The target is a DUF2513 domain-containing protein from Bacillaceae: MPKLRVTLFHEILEQLEADQLQGTKAREYRCAVGTCTPYDVVHHAEVLLQEGFISGVVTNSKDYRDVFVDDILVKGHELLALMGNQRILAGAKQLLGETYEKATPGILLDALNLAMKQHKSIQEELAV

The starting nanobody, numbered sequentially along its chain, is: EVQLVESGGGLVQAGGSLRLSCVASGITVSNSVLAWYRQPPGNERDWVATILRDVTIYADSVKGRFTVSRDNAKNTLYLQMNSLEPEDTATYYCWDFMTDIWGQGTLVTVSS

Modelled complex:
């Protein structure tokens, strides 16, 4: 199994939110930061699709597997929004420790939502 | 008031086992997001494991050797530590994420 990378999940979702990946094949994506193989991108896109962060279609040929990437979904937008808040992101990293960098999108979203709840609870206590 | 009390630390030979306890009050362990951290002598506090609802995640250095569990009847979080190495020597803390409350810690010393 190829290694999961939160940075690649994040980059794919960002490109879709900016309408720069919509309607493309995952194998054709070229990473903006660092390096990735077509196999890495296909694997990450498939995980995003299976977990409901993007829409698209898995395609198979006799020689390779691909994902036709359609669009980012609500969970993908939520993930990006929460990752953009540094306090929330820091809380999620604290929960996941060193495994943060290779977390699945679902686990990452769960951690971010817990960090968001903690943040709101602290803000409510300060407002009183 | 939330309180976490660790116990079970001590001196153990390399290859040995220990079980640490974190007894909670003011929170319910079954409903809480809790973690184990450790602080080796002269070093920063390092993450060991987190129990996130029905998922437990571990640092690579302890995966396969350490196991987190709970006893809901005793409102206690456990860390079972097997195949201990001298590098595991540290003060071990439990931590409640939502309240940001830490226990006092329990010292584990692994001798060769």
């Amino acid at each position: 199994m190829p290694k999961l990378r939160v940075t690649l999940f994040h980059e794919i979702l960002e490109q879709l939110e900016a309408d720069q990946l919509q309607g493309t094949k995952a194998r054709e994506y070229r990473c903006a930061v660092g390096t990735c193989t077509p196999y890495d991108v296909v694997h990450h896109a498939e995980v995003l699709l299976q977990e409901g962060f993007i829409s698209g279609v898995v395609t198979n040929s006799k020689d390779y597997r691909d994902v036709f990437v359609d669009d980012i979904l609500v969970k993908g937008h939520e993930l990006l929004a929460l990752m953009g808040n540094q306090r929330i992101l820091a809380g999620a990293k604290q929960l996941l420790g060193e495994t943060y960098e290779k977390a699945t999108p679902g686990i990452l979203l769960d951690a971010l939502n817990l960090a968001m709840k903690q943040h709101k609870s602290i803000q409510e206590e300060l407002a009183v | 008031e939330v309180q976490l009390v660790e116990s079970g630390g001590g001196l153990v030979q390399a290859g040995g086992s220990l079980r640490l306890s974190c007894v909670a009050s003011g929170i319910t362990v079954s409903n809480s997001v809790l973690a184990w951290y450790r602080q080796p002598p002269g070093n920063e506090r390092d993450w060991v494991a987190t129990i996130l609802r029905d998922v437990t995640i571990y640092a690579d250095s302890v995966k396969g050797r350490f196991t987190v569990s709970r006893d809901n009847a005793k409102n206690t979080l456990y860390l079972q530590m097997n195949s201990l190495e001298p590098e595991d020597t540290a003060t071990y803390y439990c931590w409640d994420f939502m309240t940001d409350i830490w226990g006092q810690g329990t010292l584990v010393t692994v001798s060769s």

Nothing here has been assayed; the structures and all effects on binding are predictions.

The first step changes binder Met98 to Asp in CDR3, where the methionine lies against target Lys117 and Gln118. The variant is predicted to be much less able to bind, and the model cannot place it reliably. Aspartate might seem a natural partner for lysine, but it is probably too short and polar to replace methionine's packing.

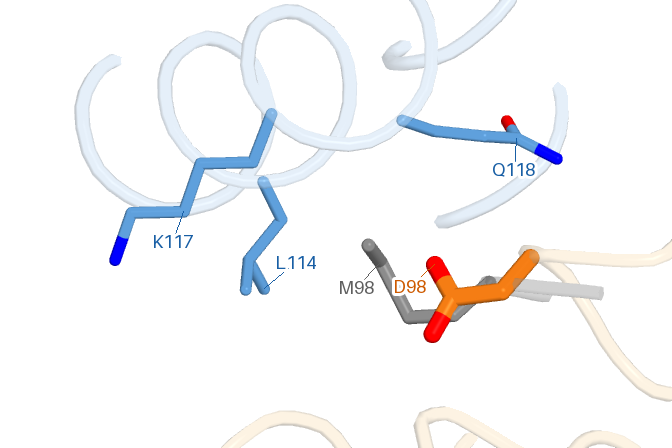
Met98 to Asp, with the old side chain gray, the new one orange, and target Leu114, Lys117 and Gln118 blue. The close-ups each come from a single predicted structure, whose polar contacts are dashed; the description keeps to bonds found in a majority of the models.

The next step pairs Arg53 to Leu, at a CDR2 position with no steady contact, with Met98 to Glu, beside target Lys117 and Gln118. The pair is computed to be unfavorable for binding. No dependable pose emerges; a longer acid may still be a poor substitute for methionine, though either mutation could be responsible.

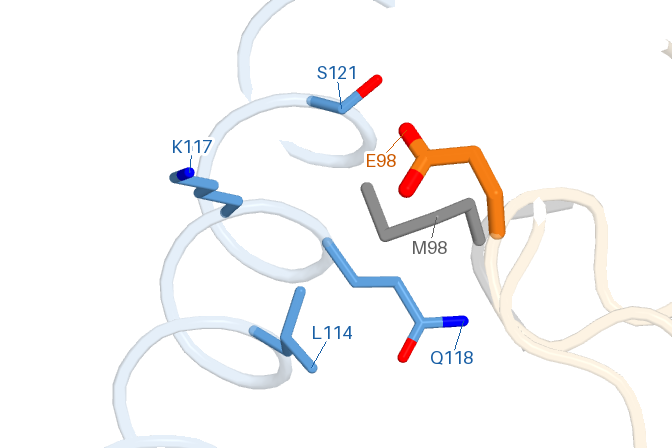
Met98 to Glu, near target Leu114, Lys117, Gln118 and Ser121.

Still on the starting sequence, CDR2 takes Leu52 to Phe and Val55 to Tyr. The leucine touches target Leu114, while the valine has no steady partner. Prediction places the pair above the parent sequence, and both are carried forward. Phe52 spreads over target Leu95, Leu96, Asp110 and Leu114, and Tyr55 meets target Ile107 and hydrogen bonds to Asp110, which binder Arg53 now touches too. The rings probably cover helical surface that the smaller residues cannot reach, although their contributions are not separated.

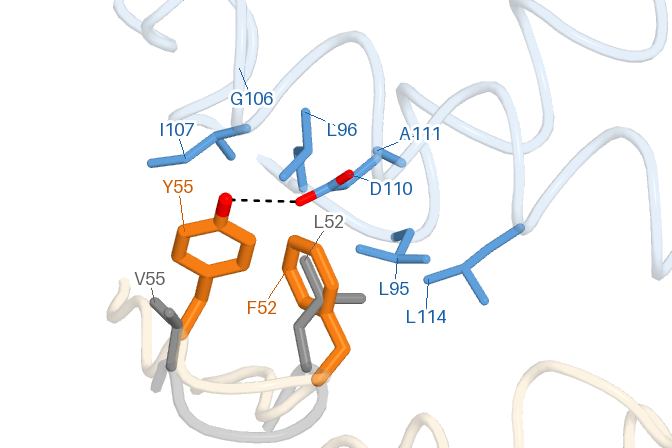
Leu52 to Phe and Val55 to Tyr, with target Leu95, Leu96, Ile107, Asp110 and Leu114.

Met98 to Trp puts a large ring in place of the chain resting on target Lys117 and Gln118. Against the new parent sequence, predicted binding is far weaker. There is no trustworthy pose, but a rigid indole may be too bulky where flexible methionine fits.

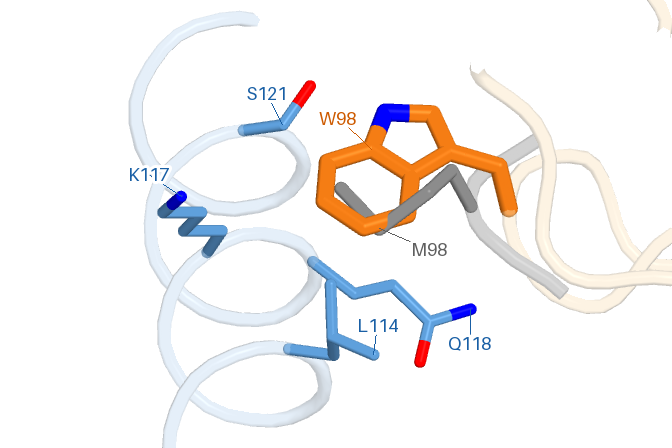
Met98 to Trp, beside target Leu114, Lys117, Gln118 and Ser121.

In CDR1, Val33 to Thr alters a residue touching target Leu95 and Leu114. The computed verdict is favorable, and the mutation is kept. Thr33 retains only target Leu95, while binder Phe52 gains target Ala111. Threonine is valine's shape with a hydroxyl for a methyl, so it may let the nearby ring settle differently, though the contacts do not fully explain the gain.

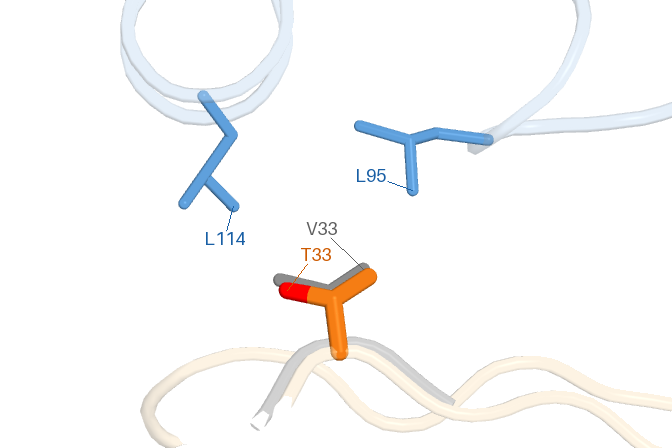
Val33 to Thr, with target Leu95 and Leu114.

Thr33 to Tyr then comes with Tyr55 to Phe. The threonine sits on target Leu95, and the tyrosine touches target Ile107 and hydrogen bonds to Asp110. This variant is expected to be far less able to bind, and it has no reliable placement. Crowding at position 33 and loss of the hydroxyl at 55 are both plausible causes.

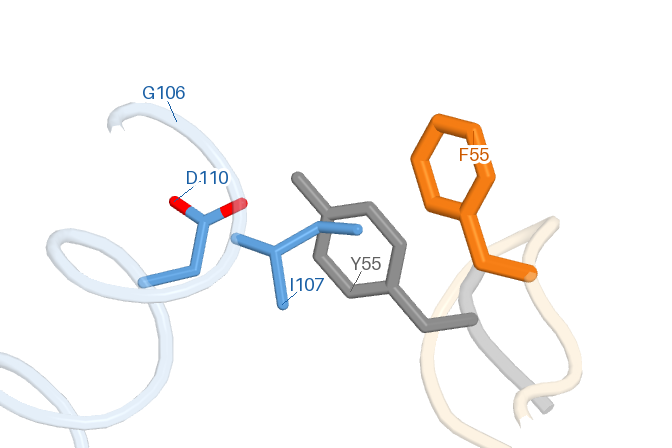
Tyr55 to Phe, near target Gly106, Ile107 and Asp110.

The following step combines Arg53 to Tyr with Ala59 to Val. In the parent sequence the arginine forms a salt bridge with target Asp110, and the alanine grazes target Glu98. The combination is modelled as strongly unfavorable for binding. Tyr53 reaches target Ile107 and hydrogen bonds to Asp110, and binder Thr33 gains target Leu114, but Val59 has no steady contact. Binder Ile57 also leaves target Leu96, and binder Asp60 loses its backbone hydrogen bond to target Glu98. Loosening that edge may outweigh the new contacts.

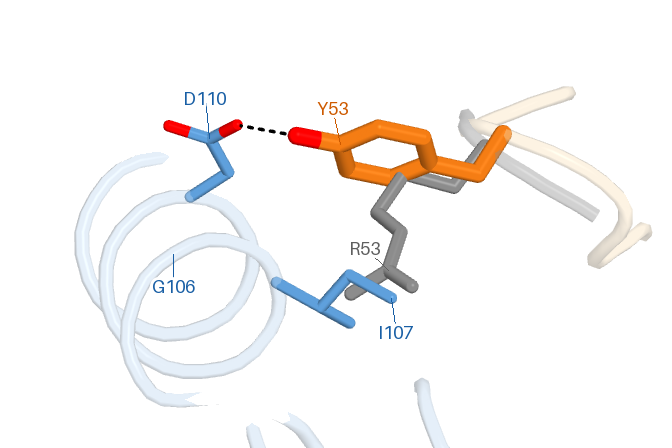
Arg53 to Tyr, with the old binder overlaid on the new pose beside target Gly106, Ile107 and Asp110.

Tyr55 to Phe alone removes just the hydroxyl from the ring that meets target Ile107 and Asp110. The calculation puts it far below the parent sequence. No convincing pose is found, which suggests that the hydrogen bond to target Asp110 helps to seat CDR2.

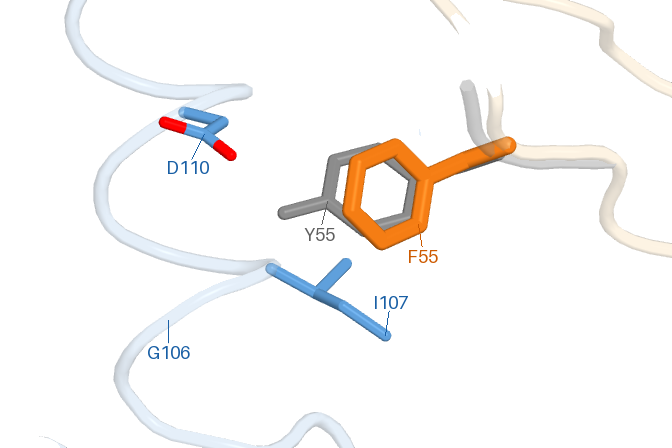
Tyr55 to Phe, overlaid on the earlier design's pose with target Gly106, Ile107 and Asp110.

Next are Phe52 to Val and Phe97 to Leu. Binder Phe52 covers target Leu96, Asp110, Ala111 and Leu114; Phe97, in CDR3, lies against target Gly91, Leu95, Ala115 and Gln118, with a backbone hydrogen bond to that glutamine. Relative to the parent sequence, modelled binding is much weaker, and the pose is uncertain. Smaller side chains probably leave hydrophobic space unfilled at one or both sites.

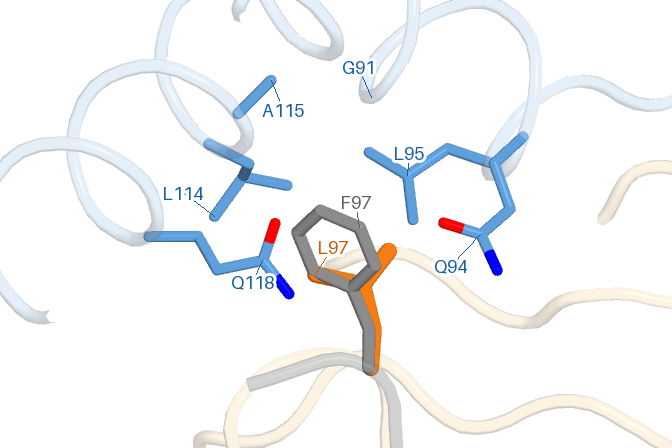
Phe97 to Leu, superposed on the earlier design's pose with target Gly91, Leu95, Ala115 and Gln118.

Phe97 to Ile changes only the ring that sits among target Gly91, Leu95, Ala115 and Gln118. Here the predicted verdict is strongly unfavorable, with no well-defined complex. Hydrophobicity alone seems insufficient, perhaps because a branched chain lacks the ring's reach and flat face.

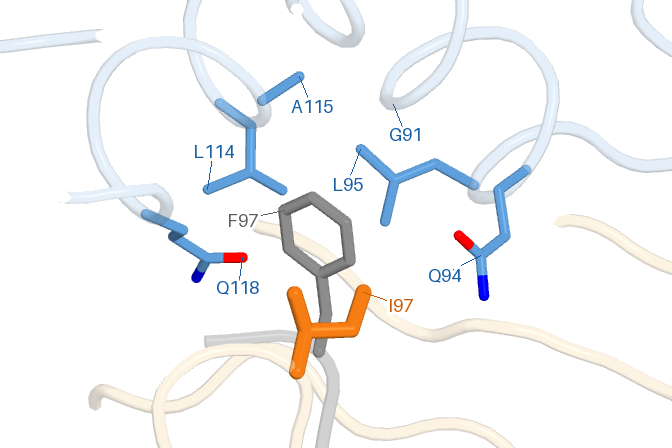
Phe97 to Ile, among target Gly91, Leu95, Ala115 and Gln118.

Phe52 to Ile and Tyr55 to Met replace the ring on target Leu96, Asp110, Ala111 and Leu114 and the ring on target Ile107 and Asp110. The resulting nanobody is predicted to be much less able to bind. Ile52 keeps only target Leu114, and Met55 only target Ile107. Binder Arg53 stops packing against target Asp110, although binder Tyr37 gains a hydrogen bond to the backbone of target Gln94. The likely cost is a smaller CDR2 footprint without the Tyr55 hydrogen bond.

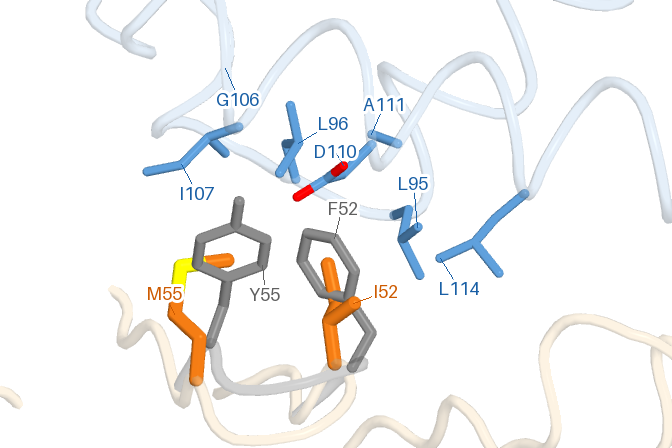
Phe52 to Ile and Tyr55 to Met, with target Leu96, Ile107, Asp110, Ala111 and Leu114.

Arg53 to Phe and Asp54 to Ser remove neighboring charges from CDR2. The arginine is salt-bridged to target Asp110, whereas binder Asp54 has no steady contact. The pair is computed to be favorable for binding and joins the parent sequence. Phe53 rests on target Asp110 and Leu114, while Ser54 finds no lasting partner. Extra nonpolar packing may be worth more than the salt bridge, but an effect of serine on the loop cannot be excluded.

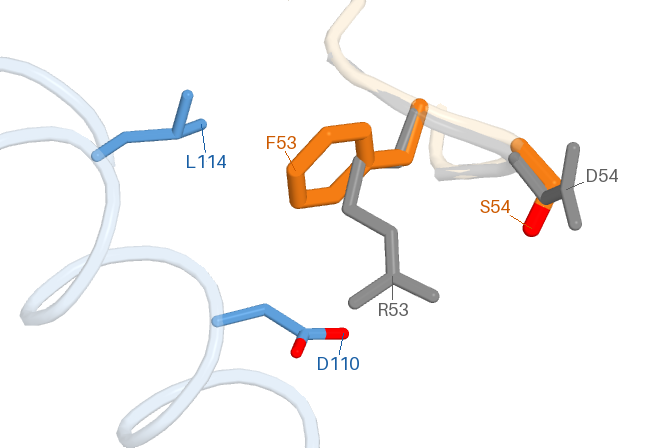
Arg53 to Phe and Asp54 to Ser, with target Asp110 and Leu114.

Phe53 to Tyr is then paired with Phe97 to Thr. The first ring touches target Asp110 and Leu114, and the second now spans target Gly91, Leu95, Leu114, Ala115 and Gln118. Modelling ranks the variant far below the parent sequence and cannot settle on a pose. A small polar residue at 97 is the likelier cause, given the isoleucine result, though this step does not isolate it.

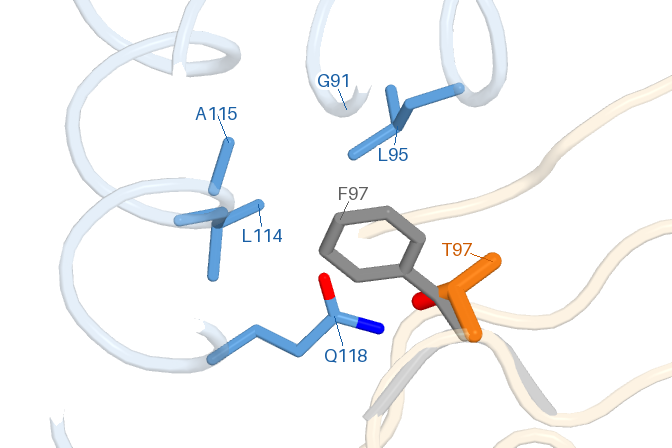
Phe97 to Thr, laid over the earlier design's pose with target Gly91, Leu95, Leu114, Ala115 and Gln118.

Phe52 to Ala trims to a methyl the side chain that contacts target Leu95, Leu96, Asp110, Ala111 and Leu114. Compared with the parent sequence, expected binding is far weaker. The nanobody has no secure placement, consistent with this ring anchoring it across both helical stretches of the site.

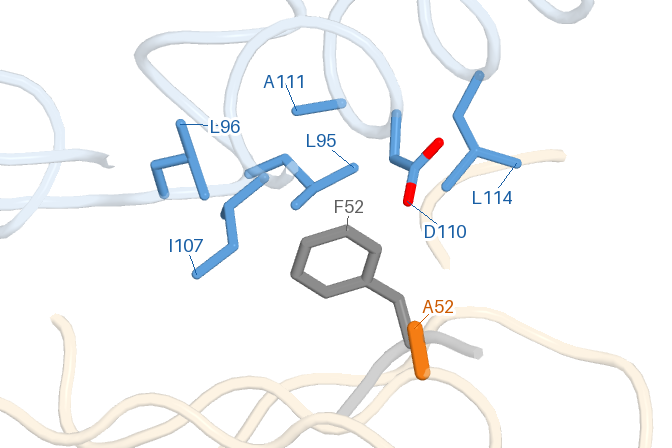
Phe52 to Ala, overlaid on the earlier design's pose with target Leu95, Leu96, Asp110, Ala111 and Leu114.

Phe97 to Ala makes the same truncation against target Gly91, Leu95, Leu114, Ala115 and Gln118. The modelled verdict is strongly unfavorable, again without a reliable pose. Alanine could in principle keep the backbone hydrogen bond, so the ring's packing is probably what is missed.

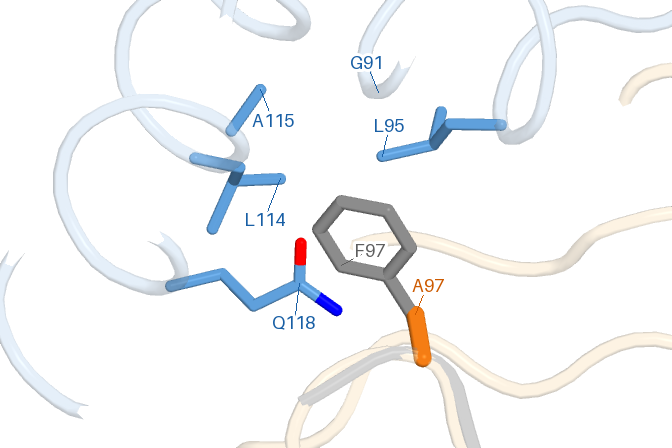
Phe97 to Ala, superposed on the earlier design's pose with target Gly91, Leu95, Leu114, Ala115 and Gln118.

Another step joins Tyr55 to Thr, at target Ile107 and Asp110, with Met98 to Leu, at target Lys117 and Gln118. The variant is expected to be much less able to bind. Leu98 preserves methionine's partners, but Thr55 only brushes target Ile107 and loses Asp110, and binder Phe52 comes away from target Ala111. That points toward position 55, without establishing that leucine is harmless at 98.

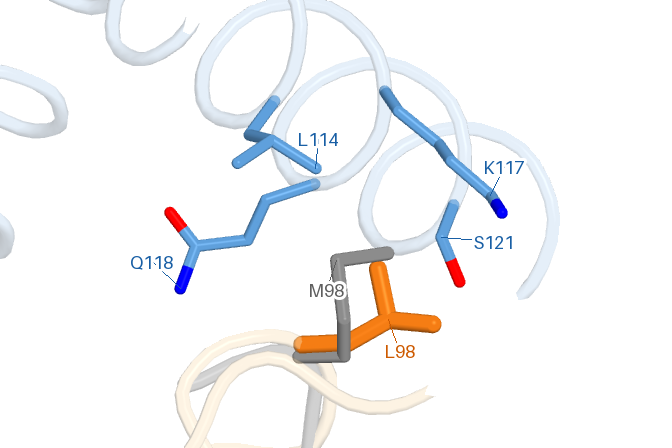
Met98 to Leu, beside target Leu114, Lys117, Gln118 and Ser121.

Ala59 to His and Phe97 to Leu alter a glancing contact with target Glu98 and the ring on target Gly91, Leu95, Leu114, Ala115 and Gln118. Together they are predicted to be highly unfavorable for binding. No clear pose results. Losing the ring could be enough, although histidine may also crowd position 59.

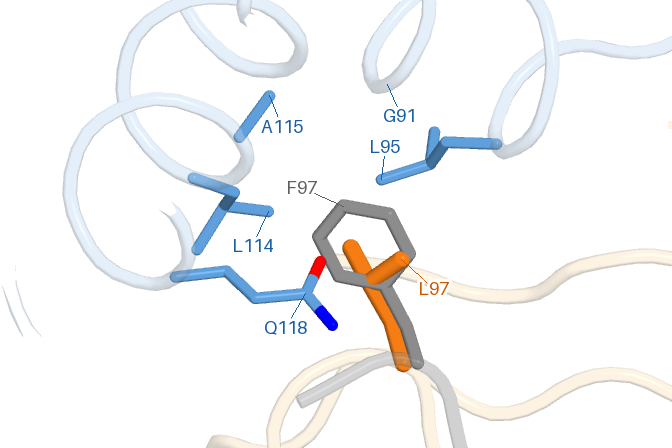
Phe97 to Leu, among target Gly91, Leu95, Leu114, Ala115 and Gln118.

Thr33 to Leu enlarges the CDR1 residue touching target Leu95. Prediction places it far below the parent sequence. Leu33 contacts target Leu114 instead, and binder Phe52 loses target Leu95, Asp110 and Ala111, while binder Tyr37 gains a hydrogen bond to the backbone of target Gln94. The larger side chain seems to push Phe52 out of its seat.

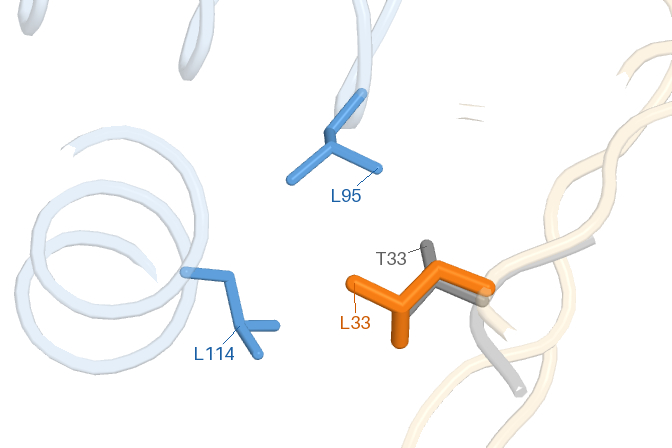
Thr33 to Leu, with target Leu95 and Leu114.

The best design carries Val33 to Thr, Leu52 to Phe, Arg53 to Phe, Asp54 to Ser and Val55 to Tyr. It has a confidently modelled interface and is predicted to bind far better than the starting nanobody.

Its sequence is: EVQLVESGGGLVQAGGSLRLSCVASGITVSNSTLAWYRQPPGNERDWVATIFFSYTIYADSVKGRFTVSRDNAKNTLYLQMNSLEPEDTATYYCWDFMTDIWGQGTLVTVSS

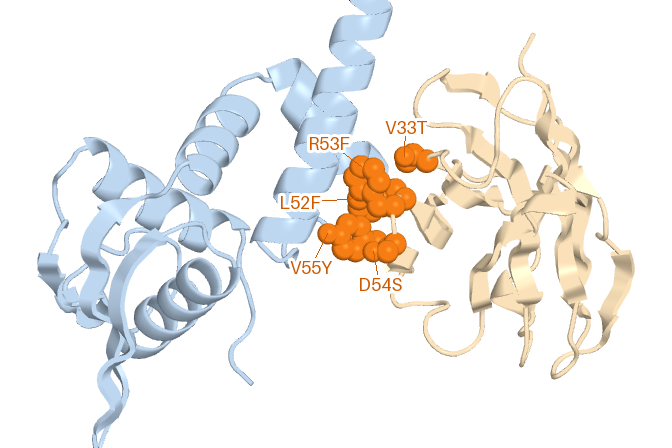
The whole final complex, with the target pale blue, the binder pale orange and side chains that differ from the start as orange spheres.

On this target, the predictions favor aromatic rings over the helical surface around Leu95 and Leu114. Binder positions 52 and 97 both prefer phenylalanine, and position 55 prefers tyrosine, whose hydroxyl reaches target Asp110. Phe53 extends that packing, though its benefit is seen only alongside Ser54. Position 33 does best with a small threonine, and position 98 with methionine against target Lys117 and Gln118.

Binder Trp47, Thr50, Ile57, Asp60 and Trp95 hold the target stretch from Gln94 to Lys102, but their alternatives are untested. The predictions argue against shrinking the rings at binder positions 52 and 97, removing the hydroxyl at 55, adding bulk at 33, or putting an acid or tryptophan at 98. Larger residues at 59 also deserve caution, although they appear only together with other mutations.